Scientist: The target is the archaeal large ribosomal subunit protein uL24.

Target sequence: MVTSSQPRKQRKYRYNAPLHIKSKFMTANLSEDLKKKYSKRSARVIVGDVVKIMRGDHAGTEGKVREVDVKREHVTVEGVSVAKADGKEEARPIHPSNLMITKLNLEDEKRVASLERK

Starting minibinder: QSEEERERNEREIYYLLYYMADLLDDFMETDDRRLKKQILRDFREYFRELEERRPEDDEEYESLYRMAERTLRDMERDLQ

Modelled complex:
């Protein structure tokens, strides 16, 4: 006594694996305006996005993303640096979980397609 | 052959995988068969681009590639 609908639920659980992949890909929350515009909570941070730092010593600072380091899972933001012991400034690496995207870089067609798909 | 080329390729691979994951999320959230078919076409295209960027001796890439391949086959089965 097996109904054909039972295997369908099990396949749906298998599809949840991509959420694990997504956690590796530099996601940051969208601002409230952007959430409303695109009906999405978050997006991958890419070079050229404007972000606001939400936590830490630089909380409240807003700037353009300059570099994305996917291996180290950090980004650097224009105007956000730390002084080194020798007095030189080095761009502070920031984890995307501490960022909010306030303006999206829309030059990438794949990104636009992803954002606009409902 | 530069380190810059290798790093750029790695970044493109991660962006592709992200866009493929977004396609899967949308595939799972819609009941519109026409939209599911369009999403699958895009997923296949991105998967082909992923294959084209295969780096040498990269265990992490191979793991992610197999996951993407399984996802593609599952989406195909869902639509027939």
């Amino acid at each position: 006594m097996v109904t054909s609908s039972q295997p369908r639920k099990q396949r749906k659980y298998r599809y949840n694996a991509p959420l694990h992949i997504k956690s590796k890909f530099m996601t940051a929350n969208l601002s409230e305006d952007l959430k409303k515009k695109y009906s999405k909570r978050s997006a991958r941070v890419i070079v050229g996005d404007v972000v606001k730092i939400m936590r830490g010593d630089h909380a409240g600072t807003e700037g353009k993303v300059r570099e994305v380091d996917v291996k180290r899972e950090h980004v650097t933001v224009e105007g956000v640096s730390v002084a080194k012991a020798d007095g030189k400034e080095e761009a502070r690496p920031i984890h995307p979980s501490n960022l909010m995207i306030t303006k999206l870089n829309l030059e990438d067609e794949k990104r636009v397609a992803s954002l606009e798909r409902k | 052959q530069s380190e810059e080329e290798r790093e750029r390729n790695e970044r493109e691979i991660y962006y592709l995988l992200y866009y493929m994951a977004d396609l899967l999320d949308d595939f799972m959230e819609t009941d519109d068969r026409r939209l599911k078919k369009q999403i699958l076409r895009d997923f296949r295209e991105y998967f082909r681009e992923l294959e084209e960027r295969r780096p040498e001796d990269d265990e992490e890439y191979e793991s992610l590639y197999r996951m993407a391949e399984r996802t593609l086959r599952d989406m195909e089965r869902d639509l027939q």

All structures and changes in binding here are predictions, not measurements.

What do Leu24Ser and Asp25Arg together do to the binder's affinity?

Colleague: They raise predicted affinity, making this variant the incumbent. In helix 1, Leu24 rests against target Tyr15, whereas Ser24 only grazes target Ala17. Asp25 has no lasting partner, but Arg25 meets target His20, despite the target's positive Lys40 and Arg44 nearby. The binder also moves, and its Met28 leaves target Tyr15. Neither mutation can be credited alone.

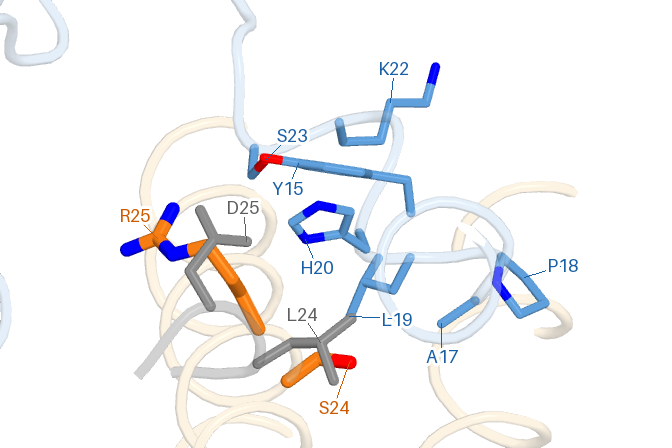
Leu24Ser and Asp25Arg, with old side chains gray, new ones orange, and target residues including Tyr15, Ala17 and His20 blue. Only one of the repeated predictions is pictured each time, with dashes for its possible hydrogen bonds; a bond that most other predictions lack is treated as absent in the text.

Scientist: How would Asp22Pro with Ala68Ile change the interaction?

Colleague: It would be expected to weaken greatly. Asp22 forms a salt bridge with target Arg44 and a hydrogen bond to target Ser114, while Ala68 in helix 3 brushes target Leu19. The variant has no reliable placement. Proline removes the acid and may distort helix 1, though Ile68 could contribute.

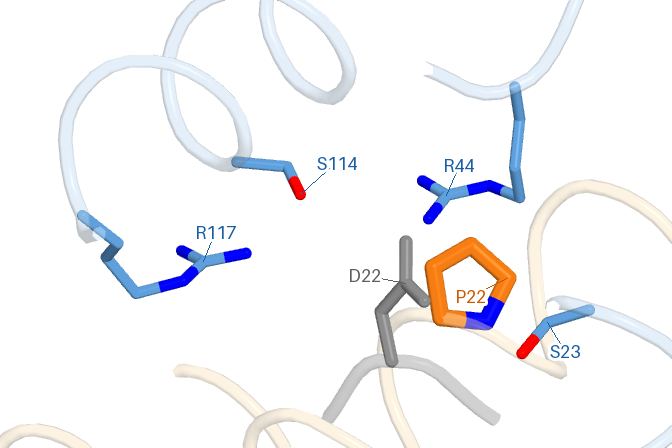
Asp22Pro with target Arg44, Ser114 and Arg117.

Scientist: Characterise the effect of Glu12Arg on binding.

Colleague: Favourable: predicted binding improves, and Arg12 joins the incumbent. Glu12 in helix 1 lacks a consistent partner, whereas arginine forms a salt bridge with target Asp108, which plausibly outweighs repulsion from target Lys110. Binder Asp58 also pairs with target Lys71.

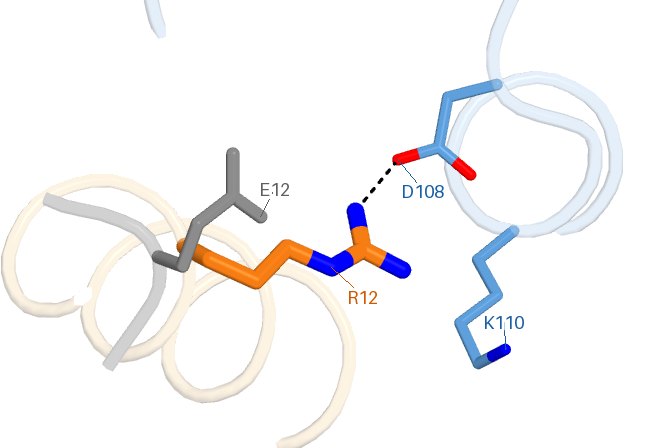
Glu12Arg with target Asp108 and Lys110.

Scientist: Is Asp22Arg with Arg77Met expected to enhance or reduce affinity?

Colleague: It is expected to reduce it sharply, and no dependable bound arrangement emerges. Met77 removes a helix 3 positive charge near target Lys12, but Arg22 reverses the charge that pairs with target Arg44. That reversal is the likelier cause, though it isn't isolated.

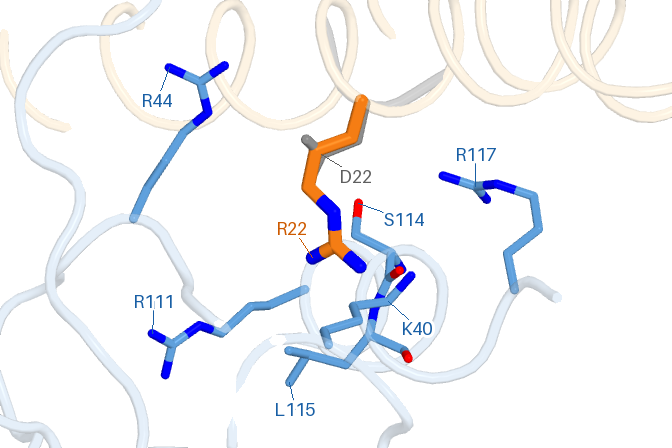
Asp22Arg, overlaid on the incumbent's pose, with target Arg44, Ser114 and Arg117.

Scientist: Tell me whether Phe43Leu with Tyr46Met binds better or worse than the incumbent.

Colleague: Far worse, by prediction. In helix 2, Leu43 gives up phenylalanine's contact with target Leu19, while Met46 still reaches target Lys110. Other contacts come and go, with binder Arg11 leaving target Val47. The aromatic rings may support packing that their replacements cannot.

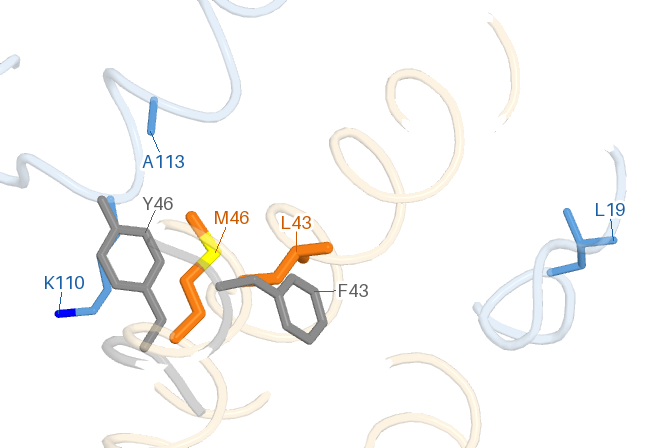
Phe43Leu and Tyr46Met with target Leu19, Lys110 and Ala113.

Scientist: Gln38Arg: good idea or bad idea for binding?

Colleague: Neither, really. Predicted binding holds steady, so the incumbent stays. Neither side chain at this helix 2 position engages the target consistently, and a new contact between binder Met67 and target Leu19 brings no evident benefit.

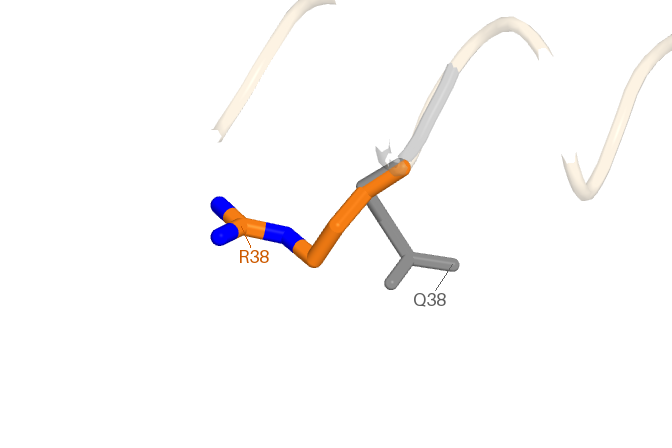
Gln38Arg, with the old binder overlaid on the new pose and no target residue close enough to draw.

Scientist: What does Leu64Phe do to affinity?

Colleague: Nothing meaningful in the prediction, so it isn't kept. Leu64 in helix 3 only skims target Leu19, and phenylalanine finds no stable partner. Target Lys71 trades its salt bridge from binder Asp58 to Glu60.

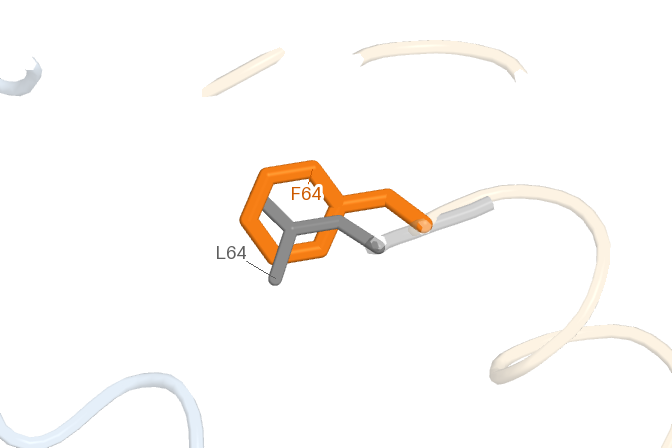
Leu64Phe, with no target residue near enough to show.

Scientist: How would Tyr15Trp change the interaction?

Colleague: It would severely weaken the modelled interaction. The binder's Tyr15, in helix 1, lies against target Ile46 and hydrogen-bonds to the backbone of target Val47. The variant cannot be placed with confidence, perhaps because the larger ring doesn't fit.

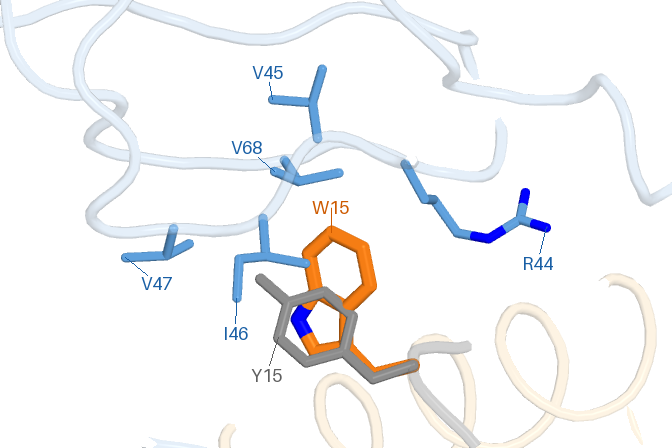
Tyr15Trp with target Arg44, Ile46 and Val47.

Scientist: Characterise the effect of Arg11Tyr.

Colleague: Very unfavourable: predicted binding suffers heavily. Arg11 in helix 1 touches target Val47. Tyrosine keeps that contact, bonds to its backbone and reaches target Ile46 and Val68. However, binder Tyr15 loses its own bond to that backbone, and binder Tyr19 lets go of target Asp108, so the local gains may cost more elsewhere.

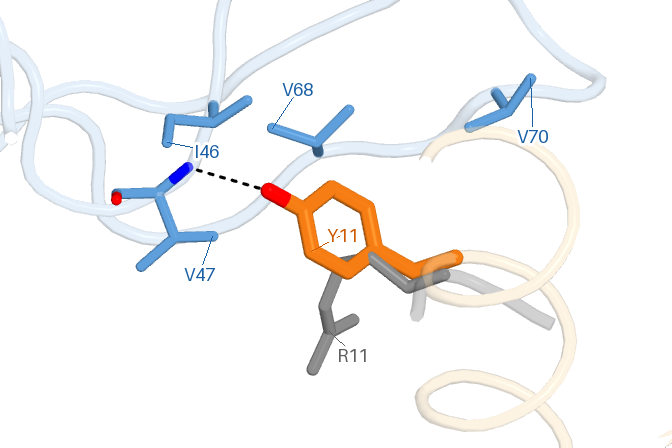
Arg11Tyr with target Ile46, Val47 and Val68.

Scientist: Is Tyr19Lys with Arg25Ile expected to enhance or reduce affinity?

Colleague: A large reduction is expected. Tyr19 in helix 1 hydrogen-bonds to target Asp108 and lies along target Lys110 and Arg111, while Arg25 contacts target His20. The variant has no trustworthy pose. Lysine may be unwelcome among those positive residues, but the mutations' effects can't be separated.

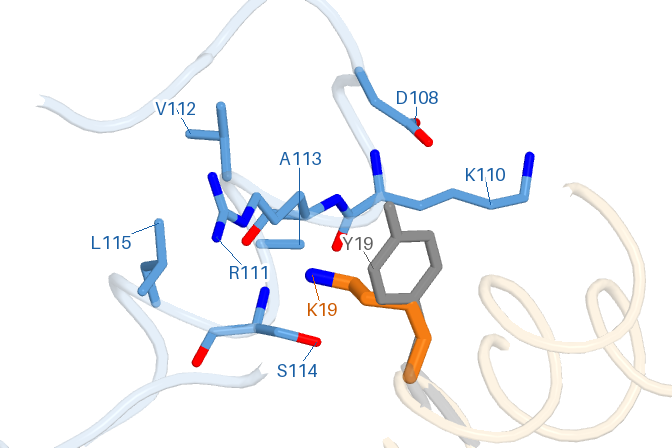
Tyr19Lys, overlaid on the incumbent's pose, with target Asp108, Lys110 and Arg111.

Scientist: Tell me whether Glu60Pro with Asp74Glu leaves binding better or worse.

Colleague: Much worse in the prediction, with no convincing placement. In helix 3, Glu60 and Asp74 only graze target Lys71 and Lys12, respectively, so the contacts don't explain it. Proline might disturb the helix.

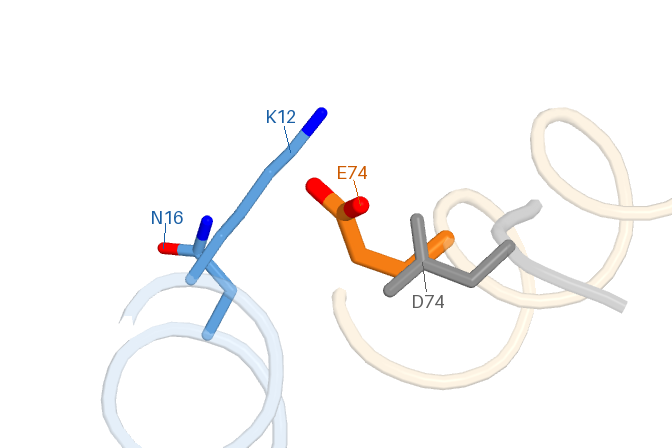
Asp74Glu with target Lys12 and Asn16.

Scientist: Tyr18Asp: good idea or bad idea?

Colleague: Bad idea; computed binding drops steeply. Tyr18 in helix 1 presses against target Met26 and Arg44. Aspartate touches target Ser23 and gains a salt bridge to target Arg44, but the binder shifts. The charge pair apparently cannot replace the ring's broad surface.

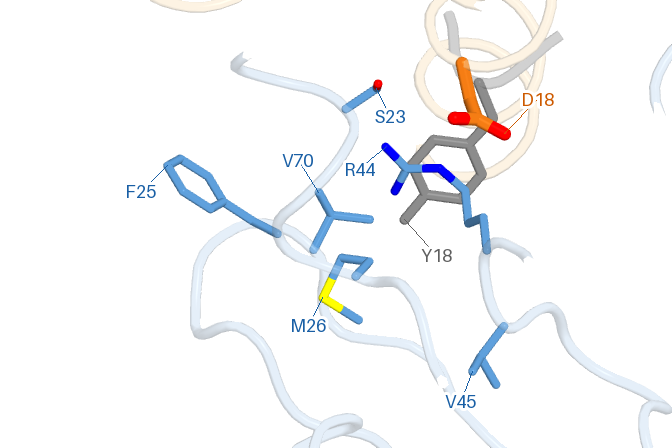
Tyr18Asp with target Ser23, Met26 and Arg44.

Scientist: What does Ser24Arg do to affinity?

Colleague: It lowers predicted affinity greatly. Serine nestles against target His20 and hydrogen-bonds to it, whereas arginine hardly reaches it. The binder moves, and its Arg11 loses target Val47. A long, charged side chain may be hard to accommodate here.

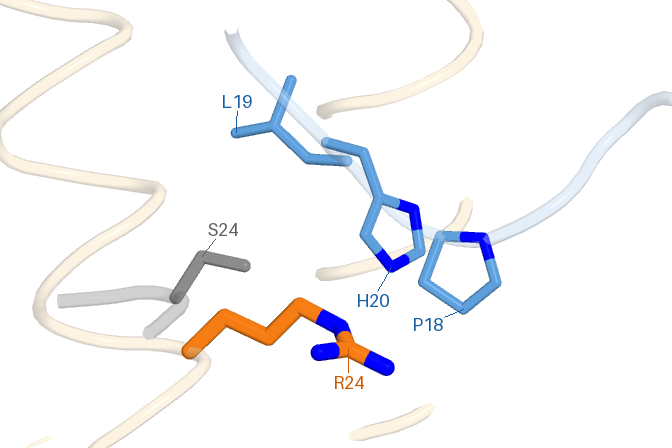
Ser24Arg with target Pro18, Leu19 and His20.

Scientist: How would Ser24Val change the interaction?

Colleague: It likely wouldn't change it, by prediction, so serine stays. The pose adjusts, and valine contacts target Asn16 instead of His20. This suggests that compact size matters more than serine's hydrogen bond.

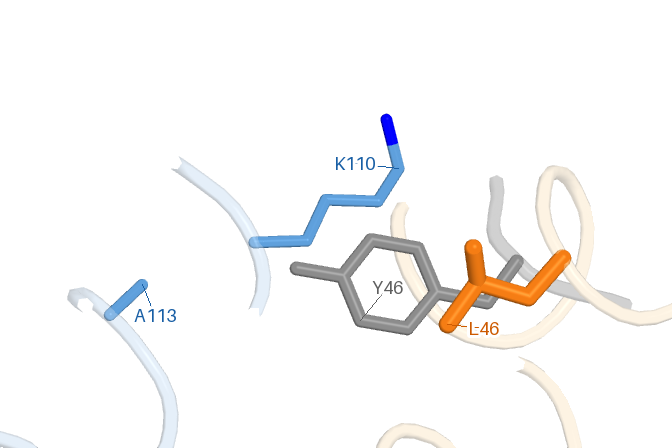
Ser24Val with target Asn16 and His20.

Scientist: Characterise the effect of Tyr46Leu.

Colleague: Before going on, the order needs a correction: Tyr46Leu precedes Ser24Val, and both are compared with the same incumbent. It is very unfavourable for predicted binding. Leucine still touches target Lys110, but binder Leu16 loses its contact with that lysine and binder Glu49 its salt bridge. Tyrosine may organise this cluster.

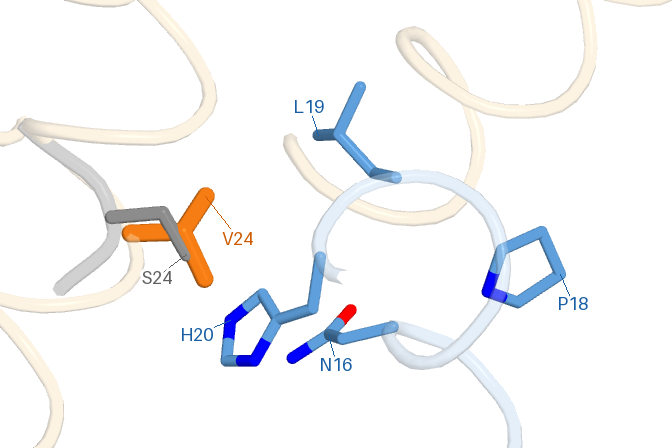
Ser24Val with target Asn16, Pro18, Leu19 and His20, whereas the preceding image shows Tyr46Leu with target Lys110 and Ala113.

Scientist: Is Ala21Leu expected to enhance or reduce affinity?

Colleague: It is expected to reduce it. Ala21 in helix 1 fits against target Leu19 and His20, while leucine only brushes target Arg44 in a displaced pose. The extra bulk probably prevents a close approach.

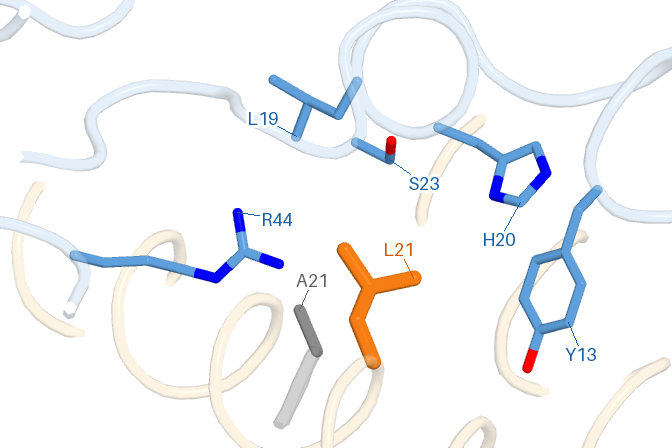
Ala21Leu with target Leu19, His20 and Arg44.

Scientist: Tell me whether Tyr15Asp binds better or worse than the incumbent.

Colleague: Better, by prediction, and it becomes the incumbent. Tyrosine's contacts with target Ile46 and Val47 give way to a salt bridge with target Arg44, despite target Asp108 nearby. The binder resettles: its Glu10 meets target Val70, its Tyr14 meets target Lys24, and its Arg11 gains a backbone hydrogen bond with target Arg44. A small acid may permit a fit that bulky rings cannot.

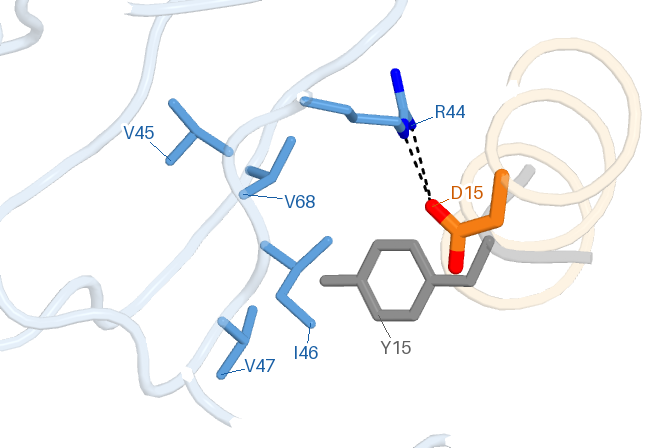
Tyr15Asp with target Arg44, Ile46 and Val47.

Scientist: Which design is best overall?

Colleague: The one carrying Glu12Arg, Tyr15Asp, Leu24Ser and Asp25Arg. It is predicted to bind far better than the start, with a confidently modelled interface.

Final sequence: QSEEERERNERRIYDLLYYMADLSRDFMETDDRRLKKQILRDFREYFRELEERRPEDDEEYESLYRMAERTLRDMERDLQ

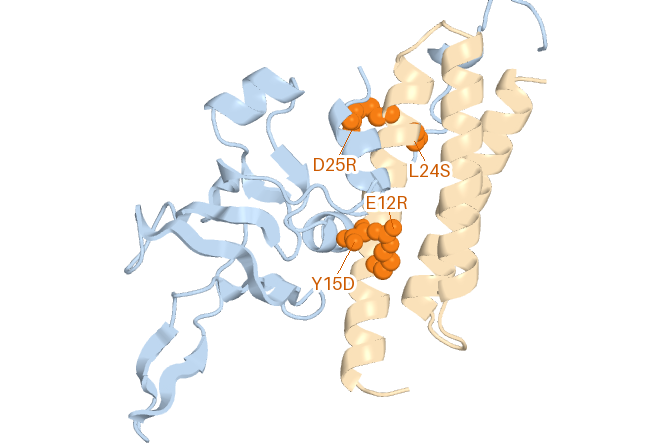
The final complex, with the target pale blue, the binder pale orange and side chains that differ from the start as orange spheres.

Scientist: What does this target want from a binder?

Colleague: The predictions favour an interface carried by helix 1, with matched charges: Arg12 for target Asp108, Asp15 for target Arg44, and Asp22 and Asp26 for target Arg117. They favour tyrosine at binder position 18, against target Phe25 and Arg44, and at 19 and 46, around target Lys110, which also pairs with binder Glu45 and Glu49. They prefer arginine over tyrosine at binder position 11, alanine at 21 and a compact residue at 24.

They discourage removing those tyrosine rings, or placing tryptophan at 15, leucine at 21 or arginine at 24. Helix prolines and a positive charge at 22 also look risky, though that evidence comes only from paired mutations.